# Designing a minibinder against a DUF721 domain-containing protein

The target is a DUF721 domain-containing protein from a Bacteroidales bacterium.

Target sequence: MKRTEPQSIGEVMRQAIDSLNMREGLDKARAVDAWQKIAGQHLGAACGRPTVRGNMLIIPVDSAALRQELNLRRSSILRDINARVGSEIISEIRFVGTRKPWA

Starting binder: MSELEKRAKRYEKFIELAKKFIELVRELIEEGKPGDPEEAEDVLEAFDELIIYLKYLENQPDVPEEIRKLAREWRERIEKLKEKYLRALQ

Folding the sequences together gives this model.
């Protein structure tokens, strides 16, 4: 009938999101989400809250042994994240040690 | 206006957009008109984009604490509404 134009709430919302010029921020958010999906429940529980600085994804990892294992896989993980996002928004992953706020 | 103030305003506009989306979807559910499969796919994609970005905002340390709190609150509300919307599609 009249389906030649966007009329759904979903399409209007996606257009409104695009109009906020937030593609870079949304891609970074998708990179964090992609990491959490790749890590899954068990690995995710062993890692801290991921953050993004510039184009660097920073992932706290308590275990030094796990950090070393993840570093060996860094390039593969980076490729998987960017493939899931559909852009190369992340250029580097850092698996860092964690610390208590104060002891 | 500083870069921090500019970013905070964009975050606030995004949260206001999330609030508007919730109002519109609640009306669809109350009217018993969640949409045909194509319309529902678009609505569900909007849910997912909002949820992903709000999760990001609530966890980034360079996002102001007030904004992180709002992002968490509205993300929780949107997730609950998504479950209700999915039930309305059945």
């Amino acid at each position: 009938m009249k389906r030649t134009e966007p009329q759904s709430i979903g399409e209007v919302m996606r257009q409104a999101i695009d109009s906020l010029n937030m593609r870079e921020g949304l891609d970074k958010a998708r990179a964090v989400d992609a990491w959490q999906k790749i890590a899954g429940q068990h690995l995710g529980a062993a890692c801290g809250r991921p953050t993004v600085r510039g184009n660097m994804l920073i992932i706290p990892v308590d275990s030094a042994a796990l950090r070393q294992e993840l570093n060996l896989r860094r390039s593969s993980i980076l490729r998987d994240i960017n493939a899931r996002v559909g852009s190369e928004i992340i250029s580097e992953i850092r698996f860092v040690g964690t610390r208590k706020p104060w002891a | 206006m500083s870069e921090l103030e500019k970013r905070a305003k964009r975050y606030e506009k995004f949260i206001e957009l999330a609030k508007k989306f919730i109002e519109l979807v609640r009306e669809l559910i109350e009217e018993g008109k969640p949409g045909d499969p194509e319309e529902a796919e678009d609505v569900l994609e909007a849910f997912d984009e909002l949820i992903i970005y709000l999760k990001y905002l609530e966890n980034q340390p360079d996002v102001p604490e007030e904004i992180r709190k709002l992002a968490r609150e509205w993300r929780e509300r949107i997730e609950k509404l998504k479950e209700k919307y999915l039930r309305a599609l059945q």

All structures and outcomes here are computed predictions; no binding was measured.

## The two binder helices and the edges of the interface

The first variant, K13Y+L17V, changes the binder's first helix, where Lys13 rests against target Leu20 and Leu17 against target Met13, Ala16 and Ile17. Should the binder carry both, its predicted affinity will fall. Tyr13 still meets Leu20, but Val17 reaches only Met13, so valine is probably too short to fill this hydrophobic patch.

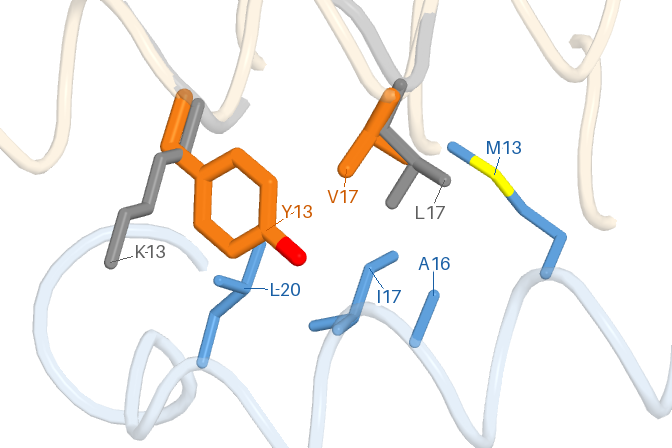
K13Y+L17V near target Met13, Ala16, Ile17 and Leu20, with old side chains gray, new ones orange and target residues blue. Each close-up shows one of several predicted models, with close polar atoms joined by dashes; a bond that most other predictions lack is treated as absent in the text.

D42W+L50I+Y53L alters the second helix. Binder Asp42 pairs with target Arg14 beside Gly10 and Glu11, Leu50 touches target Met13, and Tyr53 covers target Met22, Gly25 and Leu26. Bearing these mutations, the binder is predicted to bind less strongly than the running best, still the starting design. Trp42 lies against target Gln7 and Glu11, Ile50 only grazes target Ile17, and Leu53 keeps the tyrosine's partners. Looser packing may contribute, though no mutation is isolated.

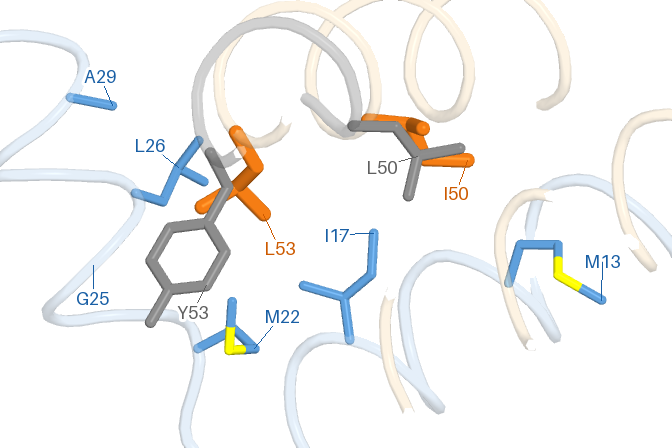
L50I and Y53L beside target Met13, Ile17, Met22, Gly25 and Leu26.

E45Q+Y53W+D62Q changes binder Tyr53 again, along with Glu45, which forms a salt bridge to target Arg14, and Asp62, a loop residue with no stable contact. With the running best as the baseline, it sharply lowers predicted affinity. No reliable complex emerges, so I can only suspect that tryptophan is too bulky against target Gly25.

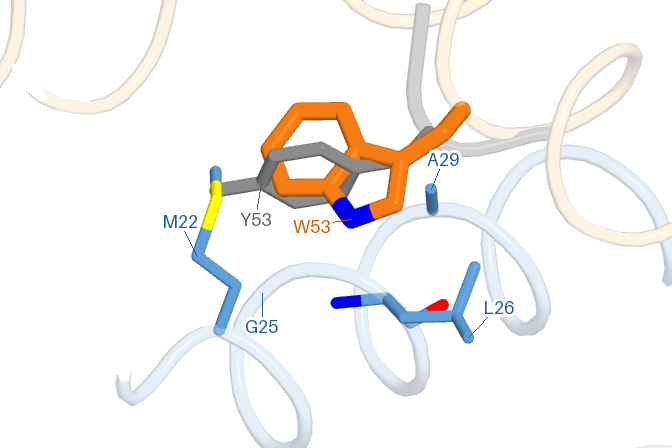
Y53W with target Met22, Gly25, Leu26 and Ala29.

E39N+Q60H affects opposite ends of the site. Binder Glu39 pairs with target Arg3 and touches Ser8, while Gln60 hydrogen-bonds to the backbone of target Pro50 and Val52 and leans on Thr51. The variant shows reduced binding in the prediction. Asn39 has no lasting partner and His60 merely brushes Val52; losing either polar anchor could explain the drop.

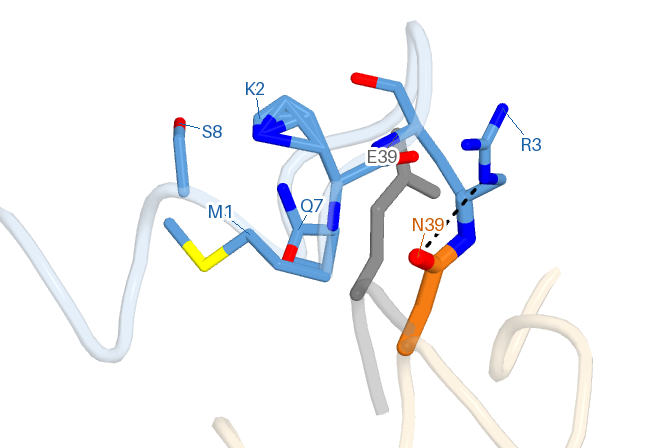
E39N near target Arg3, Gln7 and Ser8.

In K13R+F14I+E49D, binder Lys13 starts against target Leu20, Phe14 against target Ile17, Leu20 and Met22, and Glu49 in a salt bridge with target Arg30. Predicted binding is roughly preserved. Arg13 keeps Leu20, and Asp49 keeps the bridge while touching target Leu26. Ile14 retains only Met22, but binder Leu17 shifts from target Ile17 to Leu20, perhaps partly compensating.

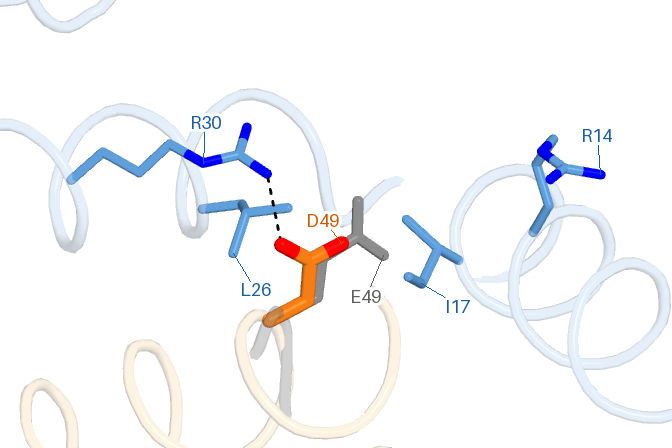
E49D with target Arg14, Ile17, Leu26 and Arg30.

## The face toward the target's first helix

E31K+E38K+A46F reverses two binder charges with no steady target contact and enlarges Ala46, which touches target Met13. With these in place, affinity is expected to hold about steady. Neither lysine engages, and Phe46 meets Met13. Binder Val43 gains target Ile9 while Leu50 loses Met13, which looks like an even trade.

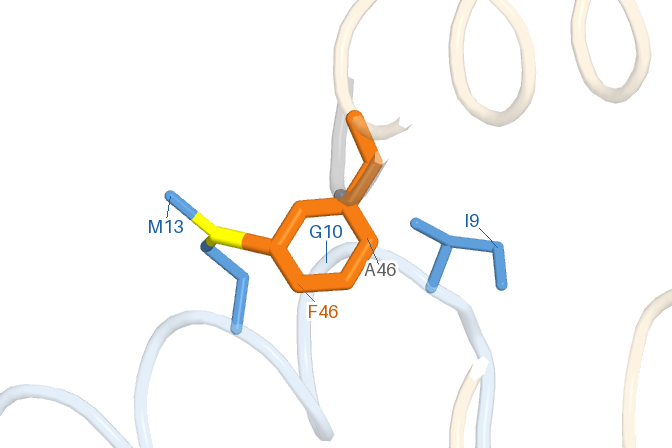
A46F beside target Ile9, Gly10 and Met13.

K13Y+L24W puts aromatics where binder Lys13 touches target Leu20 and Leu24 touches target Ile9. So mutated, the binder is predicted to bind less strongly. Tyr13 keeps Leu20 and Trp24 adds target Val12, but binder Phe14, Leu17 and Leu28 lose target Leu20, Ile17 and Ile9, respectively. The large indole may wedge the helices apart, although K13Y could share the blame.

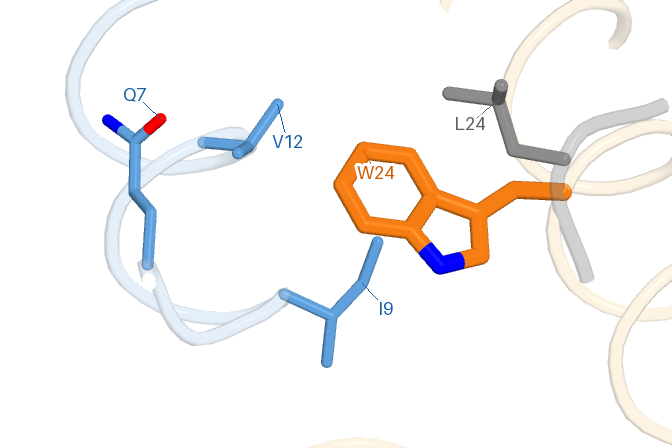
L24W with target Gln7, Ile9 and Val12.

E45M+A46S replaces binder Glu45, the partner of target Arg14, and Ala46, beside target Met13. Against the running best, it leaves predicted affinity near baseline. Met45 makes no stable contact, Ser46 still touches Met13, and the first helix loses a little packing. The Glu45 salt bridge thus seems dispensable, at least when its replacement is helix-friendly methionine.

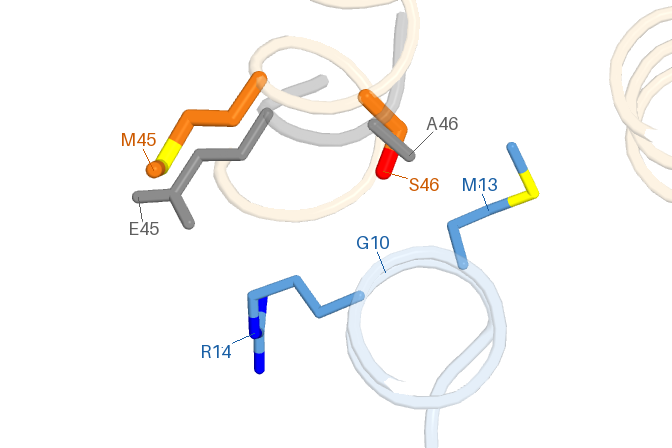
E45M and A46S near target Gly10, Met13 and Arg14.

## The loop contacts and the hydrophobic center

K13F+D36E+N59D changes binder Lys13, against target Leu20; Asp36, in a loop without steady target contacts; and Asn59, hydrogen-bonded to target Arg49. The variant shows essentially unchanged predicted binding. Phe13 and binder Phe14 both let go of Leu20, Glu36 stays unengaged, and Asp59 touches Arg49 without the hydrogen bond or a salt bridge. These lost contacts apparently contribute little.

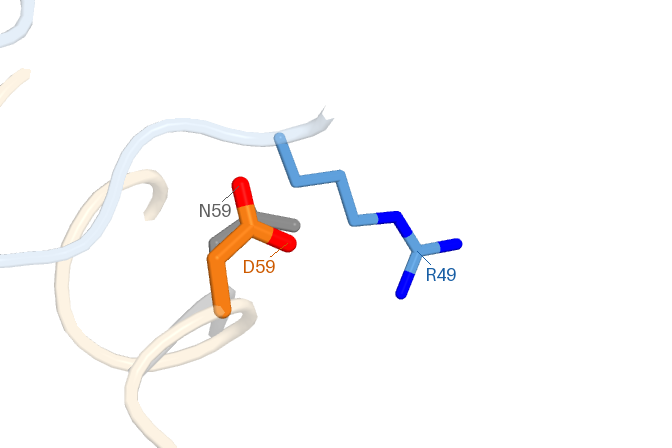
N59D beside target Arg49.

L17D+E45S changes binder Leu17, nestled among target Met13, Ala16 and Ile17, and Glu45, paired with target Arg14. Predicted binding is severely impaired, and the binder cannot be placed with confidence. Burying a carboxylate among hydrophobic side chains is the likeliest cost, though serine could also weaken the second helix.

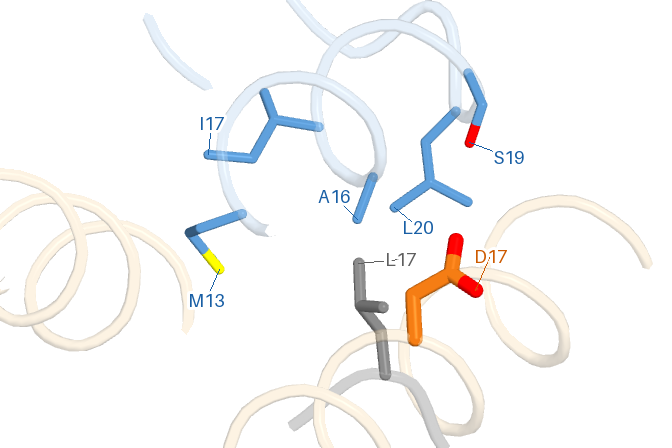
L17D with target Met13, Ala16, Ile17 and Leu20.

L24N+E45D+Y53S shortens binder Glu45 opposite target Arg14, and swaps both Leu24, on target Ile9, and Tyr53, over target Met22, Gly25 and Leu26. Should the binder carry all three, its computed affinity will fall steeply. There is no trustworthy structure to inspect, but small polar residues would plausibly leave both hydrophobic patches uncovered.

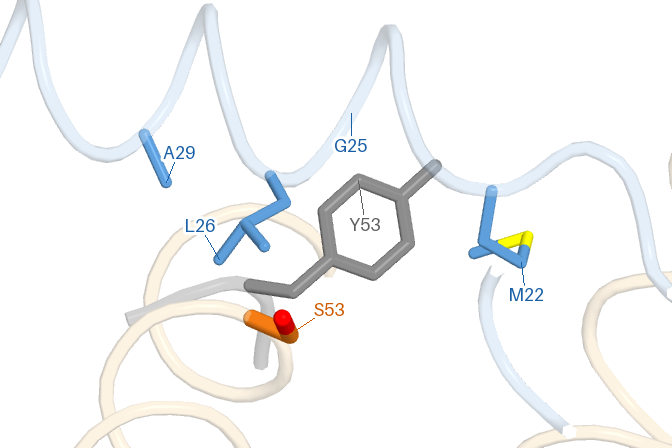
Y53S near target Met22, Gly25, Leu26 and Ala29.

E39D+Q60R revisits binder Glu39, at target Arg3 and Ser8, and Gln60, bonded to the backbone of target Pro50 and Val52. Bearing this pair, the binder is predicted to bind more weakly. Neither new side chain holds a contact. Binder Tyr56 also loses target Lys28 and Val52, and Pro61 loses target Thr51, suggesting that glutamine's amide pins this end down.

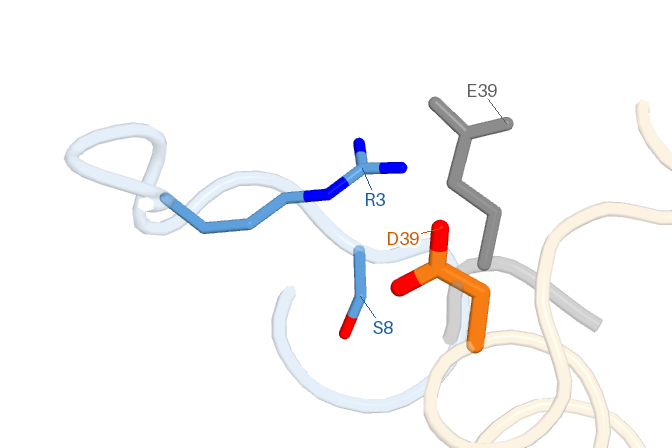
E39D with target Arg3 and Ser8.

L17I+I52L exchanges isomers at binder Leu17, against target Met13, Ala16 and Ile17, and Ile52, against target Ala29, Arg30 and Asp33. Relative to the running best, it lowers predicted affinity. Leu52 keeps the same partners, while the new isoleucine trades target Ile17 for Leu20. Branching position may matter, but such small contact changes do not settle the cause.

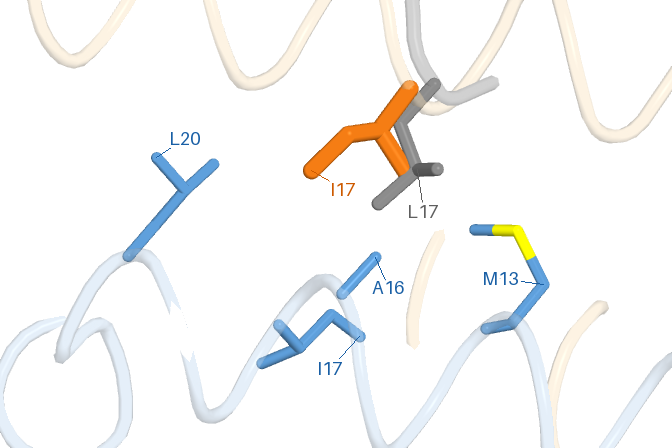
L17I beside target Met13, Ala16, Ile17 and Leu20.

## Along the binder's second helix and back to the first

Y11H+Y56F changes binder Tyr11, which has no steady contact, and Tyr56, set among target Lys28, Ala29, Val32 and Val52. The variant shows about the same predicted binding. His11 skims target Met22 and Phe56 retains every partner, so the ring at 56 seems to matter more than its hydroxyl.

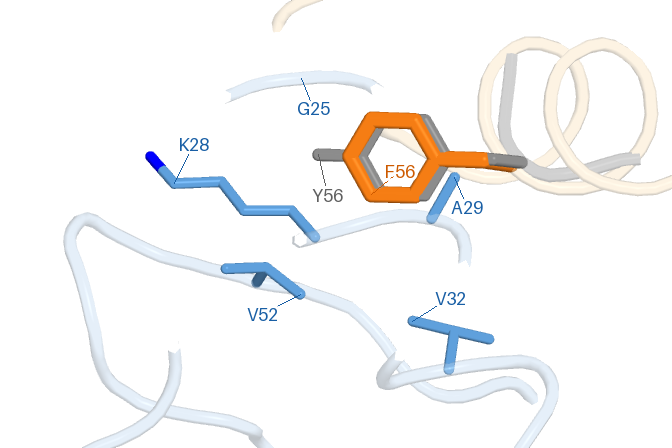
Y56F with target Lys28, Ala29, Val32 and Val52.

D42S+A46R changes binder Ala46, on target Met13, and Asp42, which touches target Gly10 and pairs with Arg14 but also lies near the like-charged Glu11. Predicted binding is improved, and this variant becomes the running best. Ser42 lightly touches target Ser8, Gly10 and Glu11, while Arg46 stretches across target Gly10, Met13 and Arg14. Binder Leu17 gains target Leu20, and Leu50 loses Met13. Relieved repulsion and packing by arginine's long chain may both help; neither mutation is tested alone.

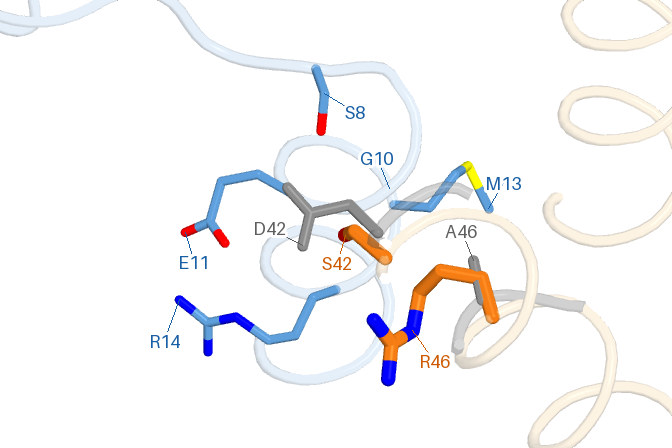
D42S+A46R near target Ser8, Gly10, Glu11, Met13 and Arg14.

Y11D+L50M+Y56F builds on that design, where binder Tyr11 is unengaged, Leu50 just grazes target Ile17, and Tyr56 sits among target Lys28, Ala29, Val32 and Val52. With these added, affinity is predicted to rise, and all three carry forward. Asp11 brushes target Met22, Met50 lightly reaches target Met13 and Ile17, and Phe56 keeps its partners. Flexible methionine may fit better, but the contacts hardly explain the gain.

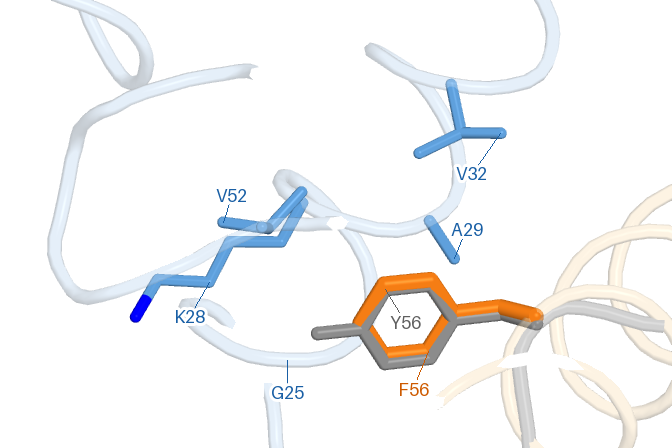
Y56F beside target Gly25, Lys28, Ala29, Val32 and Val52.

L17Y+E39A+E49D changes binder Leu17, now against target Met13, Ala16, Ile17 and Leu20; Glu39, touching target Ser8; and Glu49, at target Leu26 and Arg30. Bearing these, the binder is predicted to bind less strongly than the running best. Tyr17 keeps only Ala16 and Leu20, Ala39 meets target Pro6 and Gln7, and Asp49 retains just its salt bridge. Binder Leu28 picks up the target's N-terminal stretch, while Gln60 loses its bond to target Pro50. Tyrosine probably fits poorly where leucine sat.

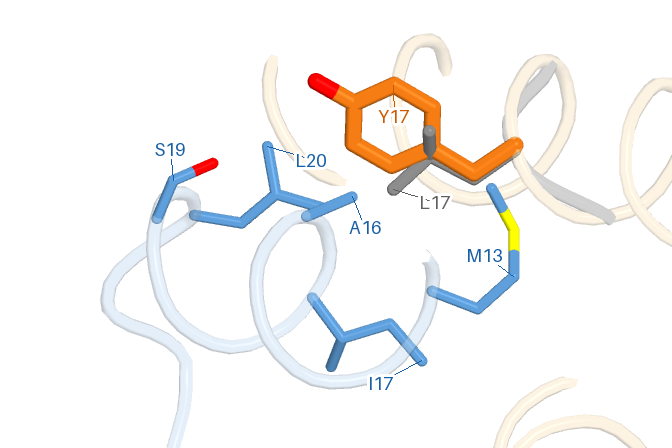
L17Y with target Met13, Ala16, Ile17 and Leu20.

## What this target wants

The best design overall carries Y11D+D42S+A46R+L50M+Y56F. It has a confidently modeled interface and is predicted to bind far better than the start.

Final binder: MSELEKRAKRDEKFIELAKKFIELVRELIEEGKPGDPEEAESVLERFDEMIIYLKFLENQPDVPEEIRKLAREWRERIEKLKEKYLRALQ

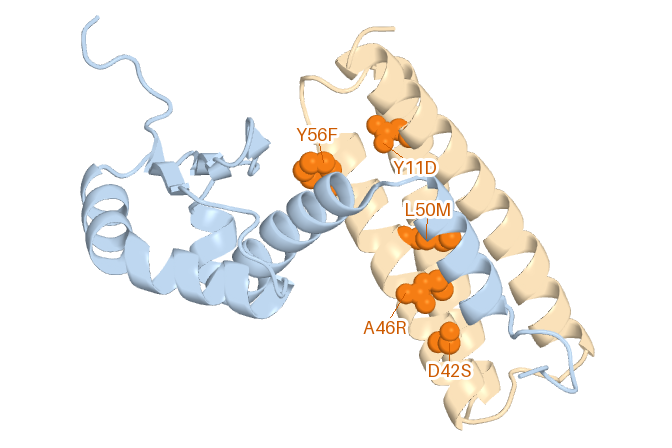
The final complex, with the target pale blue, the binder pale orange and side chains that differ from the start as orange spheres.

Since mutations always came in groups, these preferences are inferences. The predictions favor a hydrophobic first helix, with binder Phe14, Leu17, Phe21, Leu24 and Leu28 covering the target from Ile9 to Met22. Leucine looks best at 17, where every variant with a replacement fares worse.

On the second helix, they favor binder Ser42 with Arg46 near target Gly10 and Arg14, an acid at 49 for target Arg30, and Met50 in its final combination. Ile52, Tyr53 and a phenylalanine or tyrosine ring at 56 cover the target's second helix. Gln60 is worth keeping for its backbone hydrogen bonds, as is Glu39, though the two effects are never separated.

The predictions argue against charged or small polar residues at binder positions 17, 24 and 53, and against bulkier rings there. Salt bridges to target Arg14 appear optional, and hydrophobic side chains of the right size seem to matter more.